# Engineering an antibody Fv against a Rieske protein

The target was a bacterial Rieske 2Fe-2S domain-containing protein.

Target sequence: MTEYKKVCPASEIPEGEAVRVEVDGVPVALVRTEGEIYACHDVCTHEEVPLSEGDIEGTTIECWLHGSCFDLLTGQPTSLPATEPVAIYPVKIDGDDVLVAVDDKKG

Starting heavy chain (HC) and light chain (LC), each numbered sequentially: VH: DVQLQESGPSLVKPSQTLSLTCSVTGDSIKRGVWSWIRKFPGNRLEYMGYVFYPDWIFYNPSLKSRISITRDTSKNQYYLDLNSVTTEDTATYYCANLKRDYWGQGTLVTVSA VL: DIVLTQSPATLSVTPGNSVSLSCRASQSILNVLHWYQQKSHESPRLLIKYASTLESGIPSRFRGRGRGTRFRLSINSVETEDFGMYFCQQRDSLPITFGGGTKLEIK

The two are predicted to dock like this:
Amino acid sequence: MTEYKKVCPASEIPEGEAVRVEVDGVPVALVRTEGEIYACHDVCTHEEVPLSEGDIEGTTIECWLHGSCFDLLTGQPTSLPATEPVAIYPVKIDGDDVLVAVDDKKG
Amino acid sequence: DVQLQESGPSLVKPSQTLSLTCSVTGDSIKRGVWSWIRKFPGNRLEYMGYVFYPDWIFYNPSLKSRISITRDTSKNQYYLDLNSVTTEDTATYYCANLKRDYWGQGTLVTVSA
Amino acid sequence: DIVLTQSPATLSVTPGNSVSLSCRASQSILNVLHWYQQKSHESPRLLIKYASTLESGIPSRFRGRGRGTRFRLSINSVETEDFGMYFCQQRDSLPITFGGGTKLEIK
């Protein structure tokens, strides 16, 4: 059963930026880009560094350490050295509330 | 303007703990990956580790049993503790944020009896 | 750990001449190789990221090339402010490692 949790106000996520939140002990990167909010797991699959510190372009996020890019819609890496996807979490907006579901067990 | 400044003792005796502070002004350490890097005599650089959150840290395996990196966001500072030092730990120590290419000025710490 | 071997250790040059510095990695790091300059009594400064991308504000006389295990930094028409130490750095794998450096000095 998918259970959405309120994580922060949408107004706290600037366009073109990522913020790190924690949802039920799971590190999540919240990304606003091109007017939409996405959520992905905050751990890069190539090396365990925070993706929320990465650069955002369009619907991709680039790892700050080695420059691998991930598609925020699918989690698939779009460039090397990463070869494994990151988890993508469903997001809902309810008024000014951002809600995220992290009970999708991957791994 | 963002500035990083290392502070702490310049002389530490063998077997003691080397403790350094990095003071950050012009930006908040609540975000970012904040590193310690040292340069030995002879210009060899060694990446020591980083702190991102209190529970998200990285330590170079060569130092893992001796190193601790922590932060205090209320003071906008982060810290290096290196236990059980020897003369081989004599180096210039830098705090840095590598993504932003922010570096402190470096502080020389000499480990001598 | 990935070992980066720089050569030569010291390079003496007359201003106006061009130079090339080498960095070799102990295993492939793709293009995840950065170049730093460190002048006397200064902190390191990023020159080139991802083997060939010039950092903002760095003069175009600096050029980087390479992929895999072999990398070069070229400086066309060396200027007096270019003298100092040059380090390569890899970020493909943790721990981040540096080369042993090349000292560029006036002939």
């Amino acid at each position: 059963m998918t259970e959405y949790k309120k994580v922060c106000p949408a107004s706290e996520i600037p366009e073109g930026e990522a913020v790190r939140v924690e949802v039920d002990g799971v590190p999540v990167a919240l990304v606003r880009t091109e007017g939409e909010i996405y959520a992905c797991h905050d751990v890069c699959t190539h090396e365990e560094v925070p993706l929320s510190e990465g650069d955002i372009e369009g619907t991709t996020i680039e790892c700050w350490l080695h420059g691998s890019c991930f598609d925020l819609l699918t989690g698939q890496p779009t460039s090397l050295p990463a070869t494994e996807p990151v988890a993508i979490y469903p997001v809902k907006i309810d008024g000014d509330d951002v809600l995220v579901a992290v009970d999708d067990k991957k791994g | 303007d963002v500035q990083l400044q290392e502070s702490g003792p310049s002389l530490v005796k063998p077997s003691q703990t080397l403790s350094l502070t990095c003071s950050v002004t012009g930006d908040s350490i609540k975000r970012g990956v904040w590193s310690w890097i040292r340069k030995f005599p002879g210009n060899r650089l060694e990446y020591m580790g980083y702190v991102f959150y209190p529970d998200w840290i990285f330590y170079n395996p060569s130092l893992k049993s001796r190193i601790s990196i922590t932060r205090d966001t209320s003071k906008n500072q982060y810290y290096l503790d290196l236990n059980s030092v020897t003369t081989e730990d004599t180096a210039t120590y830098y705090c840095a944020n590598l993504k932003r290419d922010y570096w402190g000025q470096g502080t020389l710490v000499t480990v001598s009896a | 750990d990935i070992v980066l071997t720089q050569s030569p250790a010291t390079l003496s040059v007359t201003p106006g001449n061009s130079v090339s510095l080498s960095c070799r990695a102990s295993q492939s790091i793709l293009n995840v190789l950065h170049w730093y300059q460190q002048k006397s009594h200064e902190s390191p400064r990023l020159l080139i990221k991802y083997a060939s991308t010039l950092e903002s504000g760095i003069p175009s006389r600096f050029r980087g090339r390479g992929r895999g295990t072999r990398f070069r930094l070229s400086i066309n028409s060396v200027e007096t402010e270019d003298f100092g130490m040059y380090f390569c750095q890899q970020r493909d794998s943790l721990p981040i490692t540096f080369g042993g450096g090349t000292k560029l000095e006036i002939k």

The structures and binding effects described here, however plausible, were computed rather than measured.

## Round 1: HC Y50F/Y53H/D55T and LC R91T

Against the starting design, the first incumbent, the HC Y50F/Y53H/D55T plus LC R91T variant lost on predicted affinity. HC Y50 had hydrogen-bonded to the backbone of target E48, while HC Y53 had rested against target R20 and LC R91 against target L65. HC D55 had lacked a steady partner. Phenylalanine has no hydroxyl to donate, and threonine has less reach than arginine, but the variant could not be placed reliably and the cause remained open.

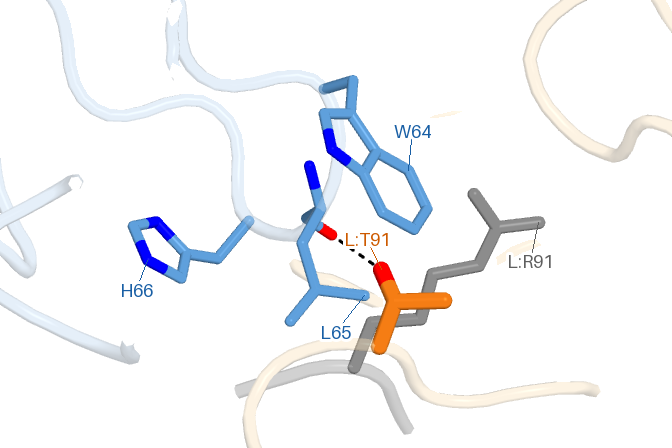
LC R91T near target W64, L65 and H66, with the old side chain in gray, the new one in orange and target residues in blue. In every panel, a dashed line is a polar contact in that particular model; a bond that most other predictions lack is treated as absent in the text.

## Round 2: HC K30S/I57T and LC N31D/D92L

In the HC K30S/I57T plus LC N31D/D92L variant, the modelled interaction with the target was preserved. Only LC position 92 made steady contact, exchanging a backbone hydrogen bond to target H46 for packing against target H46 and P81. The nonpolar contact may have compensated for the polar one. A tie did not displace the incumbent.

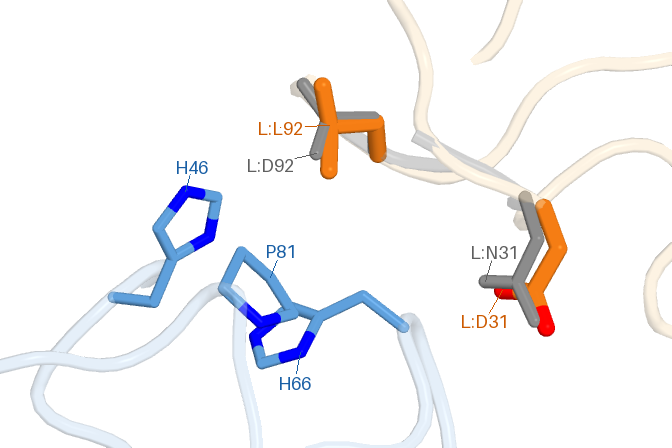
LC N31D/D92L with target H46, H66 and P81.

## Round 3: HC G32K

For HC G32K, the computed effect on binding was neutral, and the incumbent stayed. The glycine backbone had hydrogen-bonded to target E53, which the lysine only grazed. The backbone of neighbouring HC V33 took over that bond, while HC R31 lost its salt bridge to target E17 and gained contact with target V19. These shifts plausibly cancelled out.

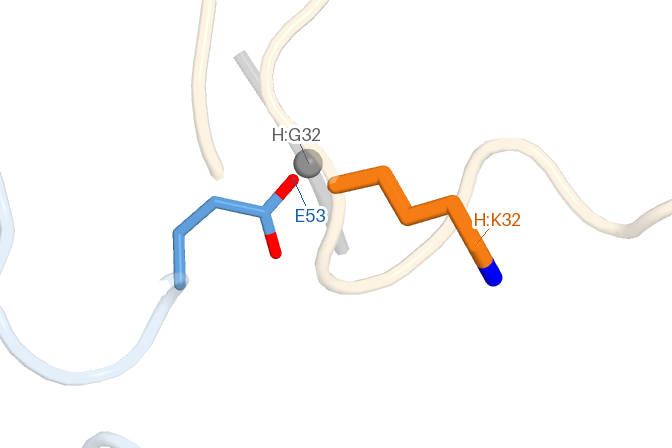
HC G32K beside target E53.

## Round 4: HC R31Y/Y53D/W56S and LC V32T

The HC R31Y/Y53D/W56S plus LC V32T variant lost to the incumbent on predicted affinity. HC W56 had covered target D42, V43, V49 and P50, a surface too broad for serine to span. HC R31, HC Y53 and LC V32 had met target E17, R20 and H66, respectively. No dependable model of the new complex emerged, and any of the substitutions could have contributed.

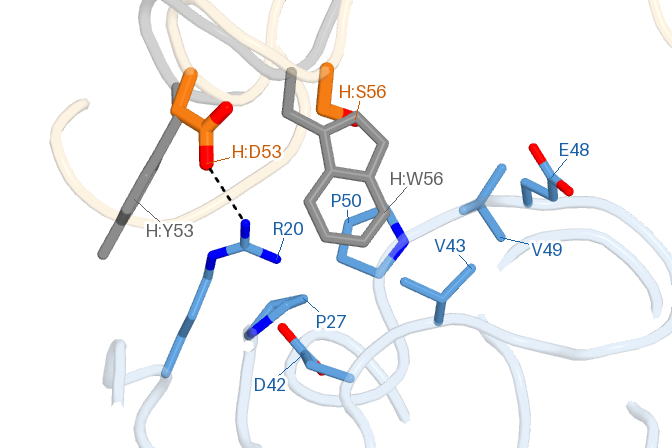
HC Y53D/W56S with target residues including R20, V43, V49 and P50.

## Round 5: HC G32H

With HC G32H, the predicted strength of the interaction was maintained. Histidine lay against target E53 and hydrogen-bonded to it, and the HC V33 backbone also bonded to that glutamate, but HC F52 lost contact with it. As with lysine, the contacts seemed to be redistributed without net benefit. Glycine was retained.

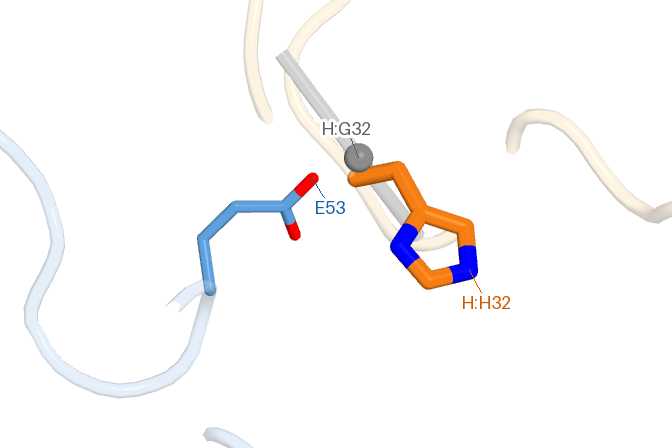
HC G32H beside target E53.

## Round 6: HC Y53S

The expected effect of HC Y53S on binding was negligible. Tyrosine had leaned on target R20, whereas serine found no lasting partner, and HC V33 also lost touch with target P50. The aromatic ring therefore appeared dispensable, although the substitution was not adopted.

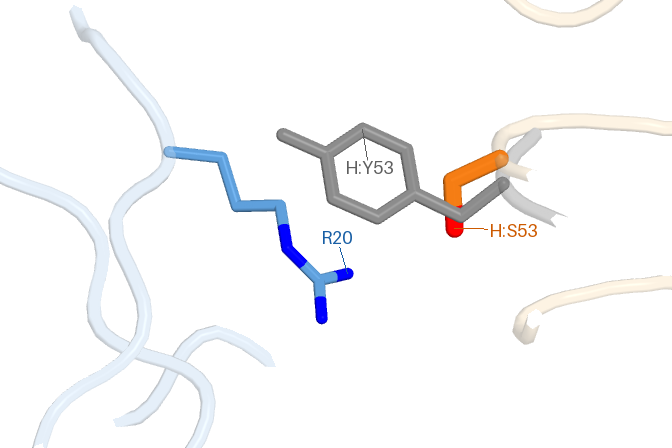
HC Y53S with target R20.

## Round 7: LC L30F

Against the incumbent, the LC L30F variant won on predicted affinity and was carried forward. Like leucine, phenylalanine sat against target L80 and P81, and LC V32 now reached target P81 too. A broad, flat ring probably suited this nonpolar patch better, enough to outweigh the loss of contact between HC V33 and target P50 and of the hydrogen bond from HC Y50 to target E48.

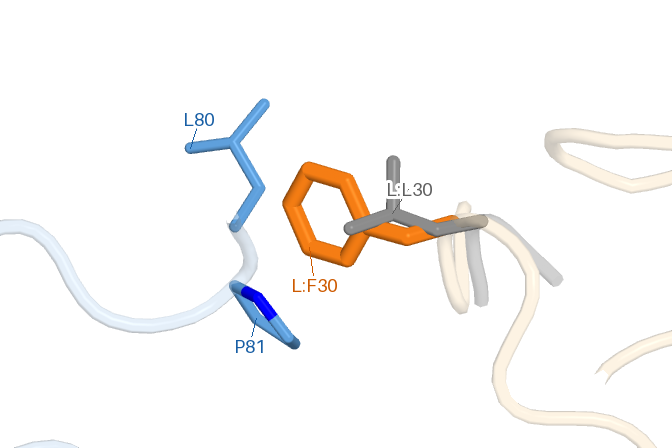
LC L30F with target L80 and P81.

## Round 8: LC L94H

In the LC L94H variant, the modelled interaction was greatly weakened relative to the new incumbent. Leucine had nestled against target E47 and L65, with its backbone hydrogen-bonded to that glutamate. A polar, rigid imidazole may have fitted this spot poorly, though the variant's placement was too uncertain to confirm it.

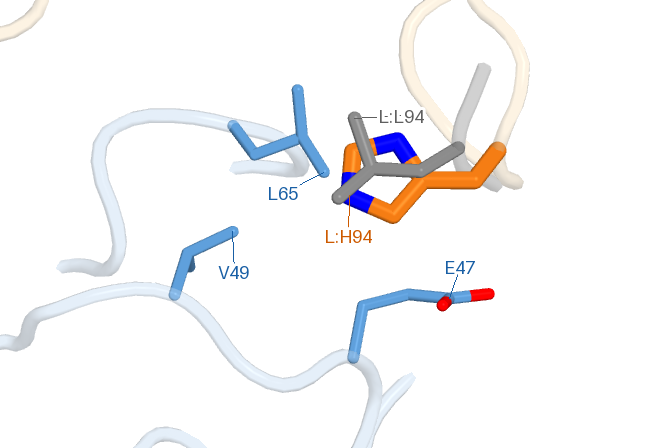
LC L94H with target E47, V49 and L65.

## Round 9: HC R31M/K99R and LC R91V/I96G

The computed effect of HC R31M/K99R plus LC R91V/I96G on binding was strongly unfavorable. HC R31 and K99 had formed salt bridges with target E17 and D55, respectively, while LC R91 and I96 had both touched target L65. Removing a charge and shortening the side chains around that leucine were plausible costs, but no substitution was isolated and the new contacts could not be established.

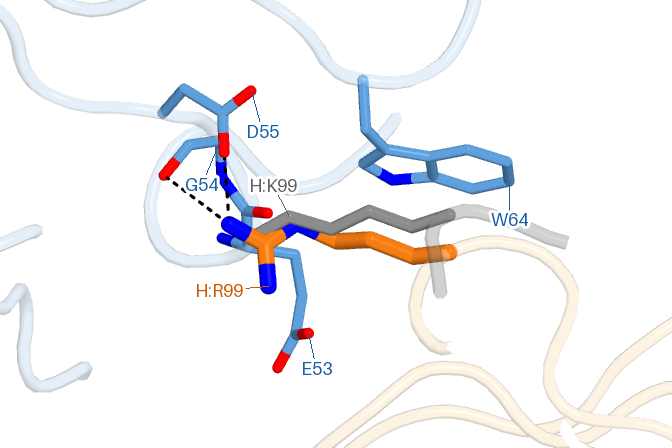
HC K99R with target E53, G54, D55 and W64.

## Round 10: HC V33L/P54G/W56F and LC D92L

The HC V33L/P54G/W56F plus LC D92L variant fell far behind the incumbent on predicted affinity, and its bound arrangement was unresolved. HC V33 had fitted against target E53 and W64, and HC W56 against the patch around target V49. HC P54 had made no steady contact, although proline can stiffen a loop. Because LC D92L, beside target H46, had been tolerated in round 2, suspicion fell on the HC substitutions as a group.

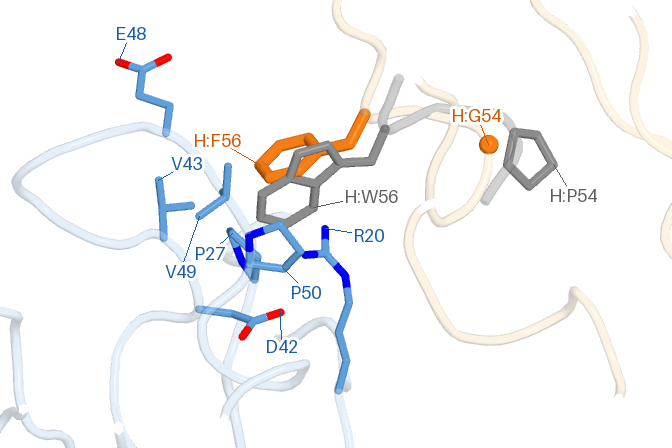
HC P54G/W56F with target residues including D42, V43, V49 and P50.

## Round 11: HC R31Y

HC R31Y weakened the predicted interaction with the target. Arginine had supplied a salt bridge to target E17 and a hydrogen bond to the backbone of target A18, whereas tyrosine held no steady contact. Packing also shifted around HC Y50 and W56. A neutral ring apparently could not replace the long, charged hydrogen-bond donor.

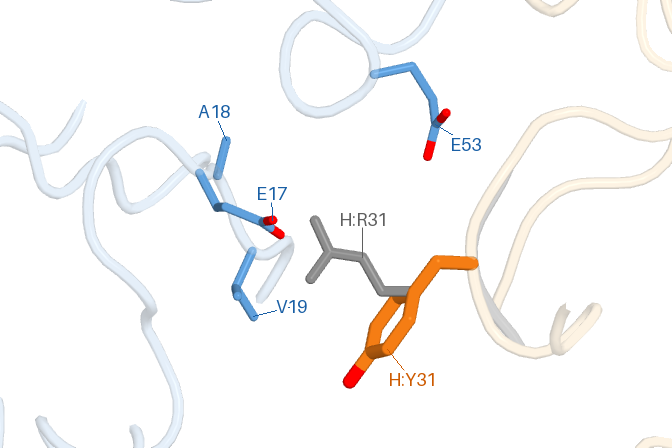
HC R31Y with target E17, A18, V19 and E53.

## Round 12: HC R31V

For HC R31V, the modelled effect on binding was unfavorable. Valine gave up the links to target E17 and A18 and merely brushed target E53. Since both a large and a small replacement had fallen short, arginine's polar contacts seemed to matter more than bulk in this incumbent.

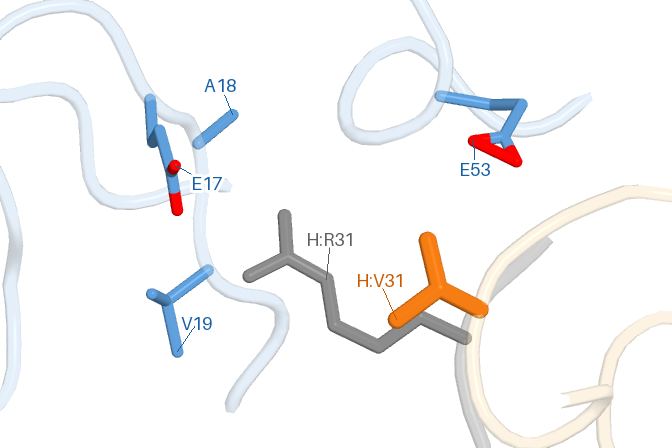
HC R31V with target E17, A18, V19 and E53.

## Round 13: HC Y53R

The HC Y53R variant beat the incumbent on predicted affinity, and the substitution was kept alongside LC L30F. Arginine lay against target R20 as tyrosine had, but now brought positive charges together. HC D55 also came close to the like-charged target E22. Such pairings normally repel, so the contacts did not explain the gain.

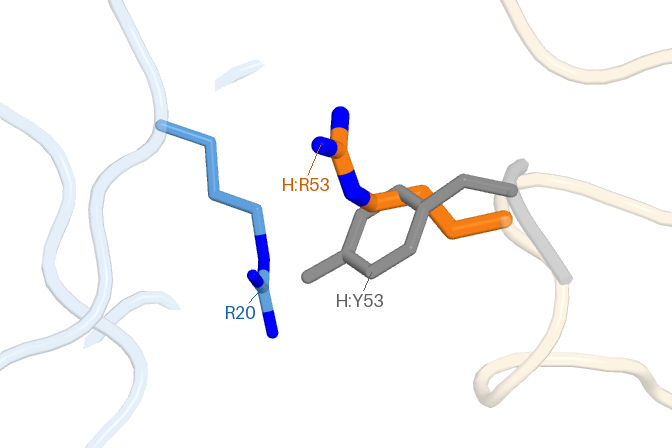
HC Y53R with target R20.

## Round 14: LC D92A

In the LC D92A variant, the computed interaction was weakened. Aspartate had hydrogen-bonded to target H46 through backbone and side chain, whereas alanine only skimmed target H46, E47 and H66. A new hydrogen bond from LC S93 to target E47 evidently did not compensate. Given the tolerance of leucine in round 2, this position seemed to need enough side chain to engage target H46, by either bonding or packing.

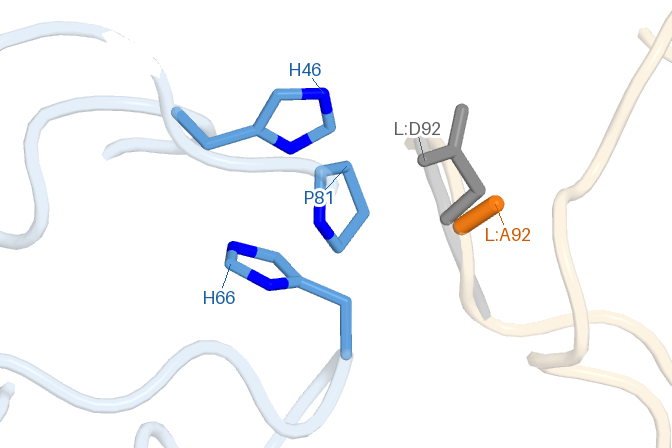
LC D92A with target H46, H66 and P81.

## Round 15: HC W56F and LC F30S/Y50H/R91L

The predicted effect of HC W56F plus LC F30S/Y50H/R91L on binding was highly unfavorable. Every substitution shrank a contacting side chain: HC W56 at the patch around target V49, LC F30 at target L80 and P81, LC Y50 at target H66 and G67, and LC R91 at target L65. A cumulative loss of packing was a reasonable inference, but there was no trustworthy structure to check it against.

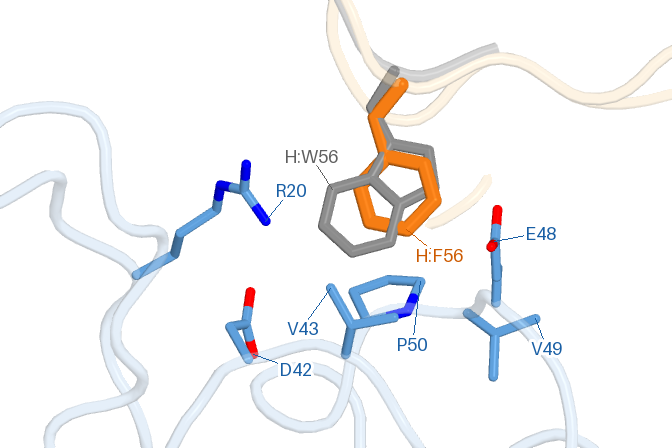
HC W56F with target residues including D42, V43, V49 and P50.

## Round 16: HC G32N/Y50P/F52W and LC S93R

Against the incumbent, the HC G32N/Y50P/F52W plus LC S93R variant won on predicted affinity by a wide margin, and all four substitutions were carried forward. LC S93 had scarcely reached target E47. Arginine formed a salt bridge with it, while also lying along target H46 and hydrogen-bonding to its backbone. At HC position 52, tryptophan kept phenylalanine's contacts with target P50 and E53, left target R20, and extended over the hydrophobic target residues V49 and W64.

Meanwhile, HC P50 surrendered tyrosine's contacts with target E48 and V49, and HC N32 only grazed target E53, to which glycine had bonded. HC R53 moved clear of target R20 and engaged target S52 and E53, HC K99 gained a salt bridge to target E62, and LC L94 reached target V49. Better charge pairing and broader aromatic packing probably helped, but no single substitution could be credited.

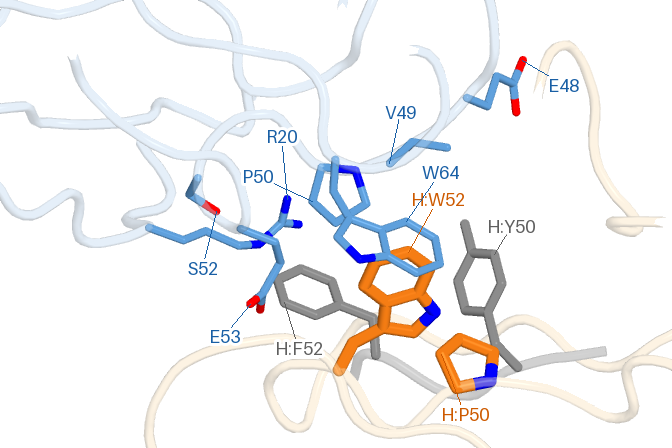
HC Y50P/F52W with target residues including E48, V49, P50, E53 and W64.

## Round 17: HC R53W and LC R91S/D92L/L94Y

In the HC R53W plus LC R91S/D92L/L94Y variant, the modelled interaction was much weaker. HC R53 had hydrogen-bonded to target S52 and formed a salt bridge with target E53, a pairing unavailable to tryptophan. LC D92 had bonded to target H46, and LC R91 and L94 had both bordered target L65. Lost polar contacts or crowding by the new rings could have been responsible, but the complex could not be modelled with confidence.

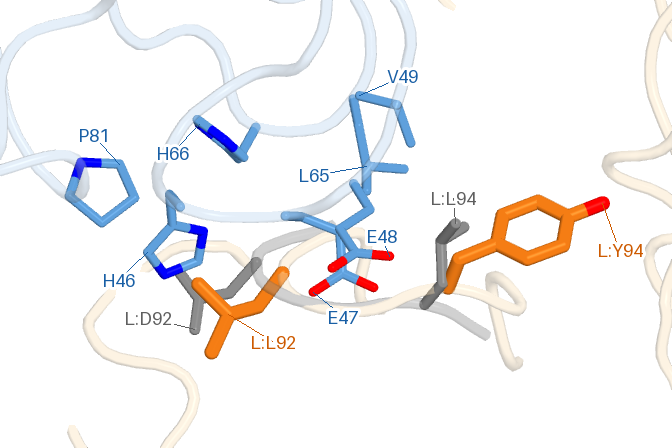
LC D92L/L94Y with target residues including H46, E47, V49 and L65.

## Round 18: LC V32Y

For LC V32Y, the expected effect on binding was severely unfavorable. The compact valine had fitted against target H66 and P81. Tyrosine was probably too large for that space, although no reliable placement was available to show a clash.

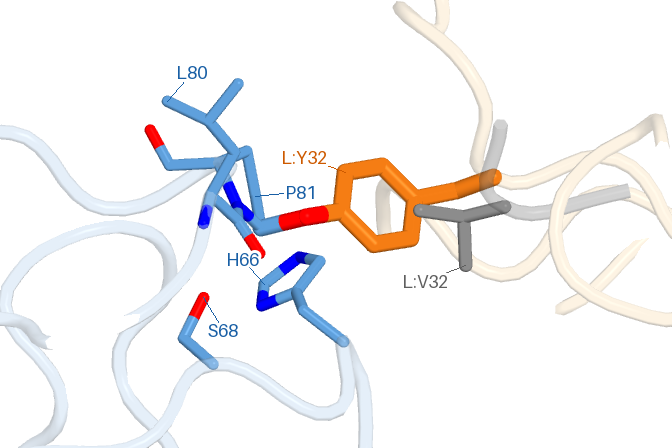
LC V32Y with target H66, S68, L80 and P81.

## The final design

The best design was the round 16 variant, which carried HC G32N/Y50P/F52W/Y53R and LC L30F/S93R. It was predicted to bind far better than the starting Fv, and its interface was modelled with confidence.

Final sequences: VH: DVQLQESGPSLVKPSQTLSLTCSVTGDSIKRNVWSWIRKFPGNRLEYMGPVWRPDWIFYNPSLKSRISITRDTSKNQYYLDLNSVTTEDTATYYCANLKRDYWGQGTLVTVSA VL: DIVLTQSPATLSVTPGNSVSLSCRASQSIFNVLHWYQQKSHESPRLLIKYASTLESGIPSRFRGRGRGTRFRLSINSVETEDFGMYFCQQRDRLPITFGGGTKLEIK

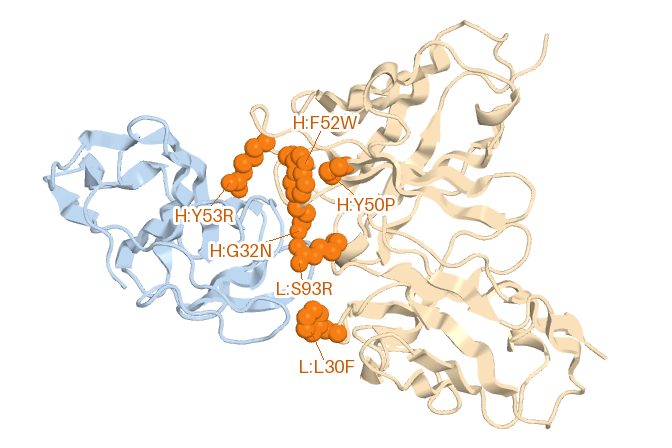
The whole final complex, with the target in pale blue, the binder in pale orange and side chains that differ from the start as orange spheres.

## What this target wants from a binder

The predictions favored long, positively charged side chains facing the target's acidic residues: HC R53 at target E53, HC K99 at target D55 and E62, and LC R93 at target E47. HC D55 supplied the reverse pairing with target R20, and LC D92 hydrogen-bonded to target H46. Arginine was also preferred at HC position 31 when tested, although it was not among the final contacts.

They also favored large aromatic rings on the nonpolar patches: HC W52 and W56 around target V49 and P50, and LC F30 on target P81. Aliphatic side chains completed the fit, with HC V33 at target W64, LC V32 at target H66 and P81, and LC L94 and I96 joining LC R91 around target L65.

The clearest things to avoid were a bulky ring at LC position 32, a polar ring at LC position 94 and truncation to alanine at LC position 92. Combinations that shrank several contacting side chains were also predicted to bind less well, whereas HC position 32 accommodated quite different residues.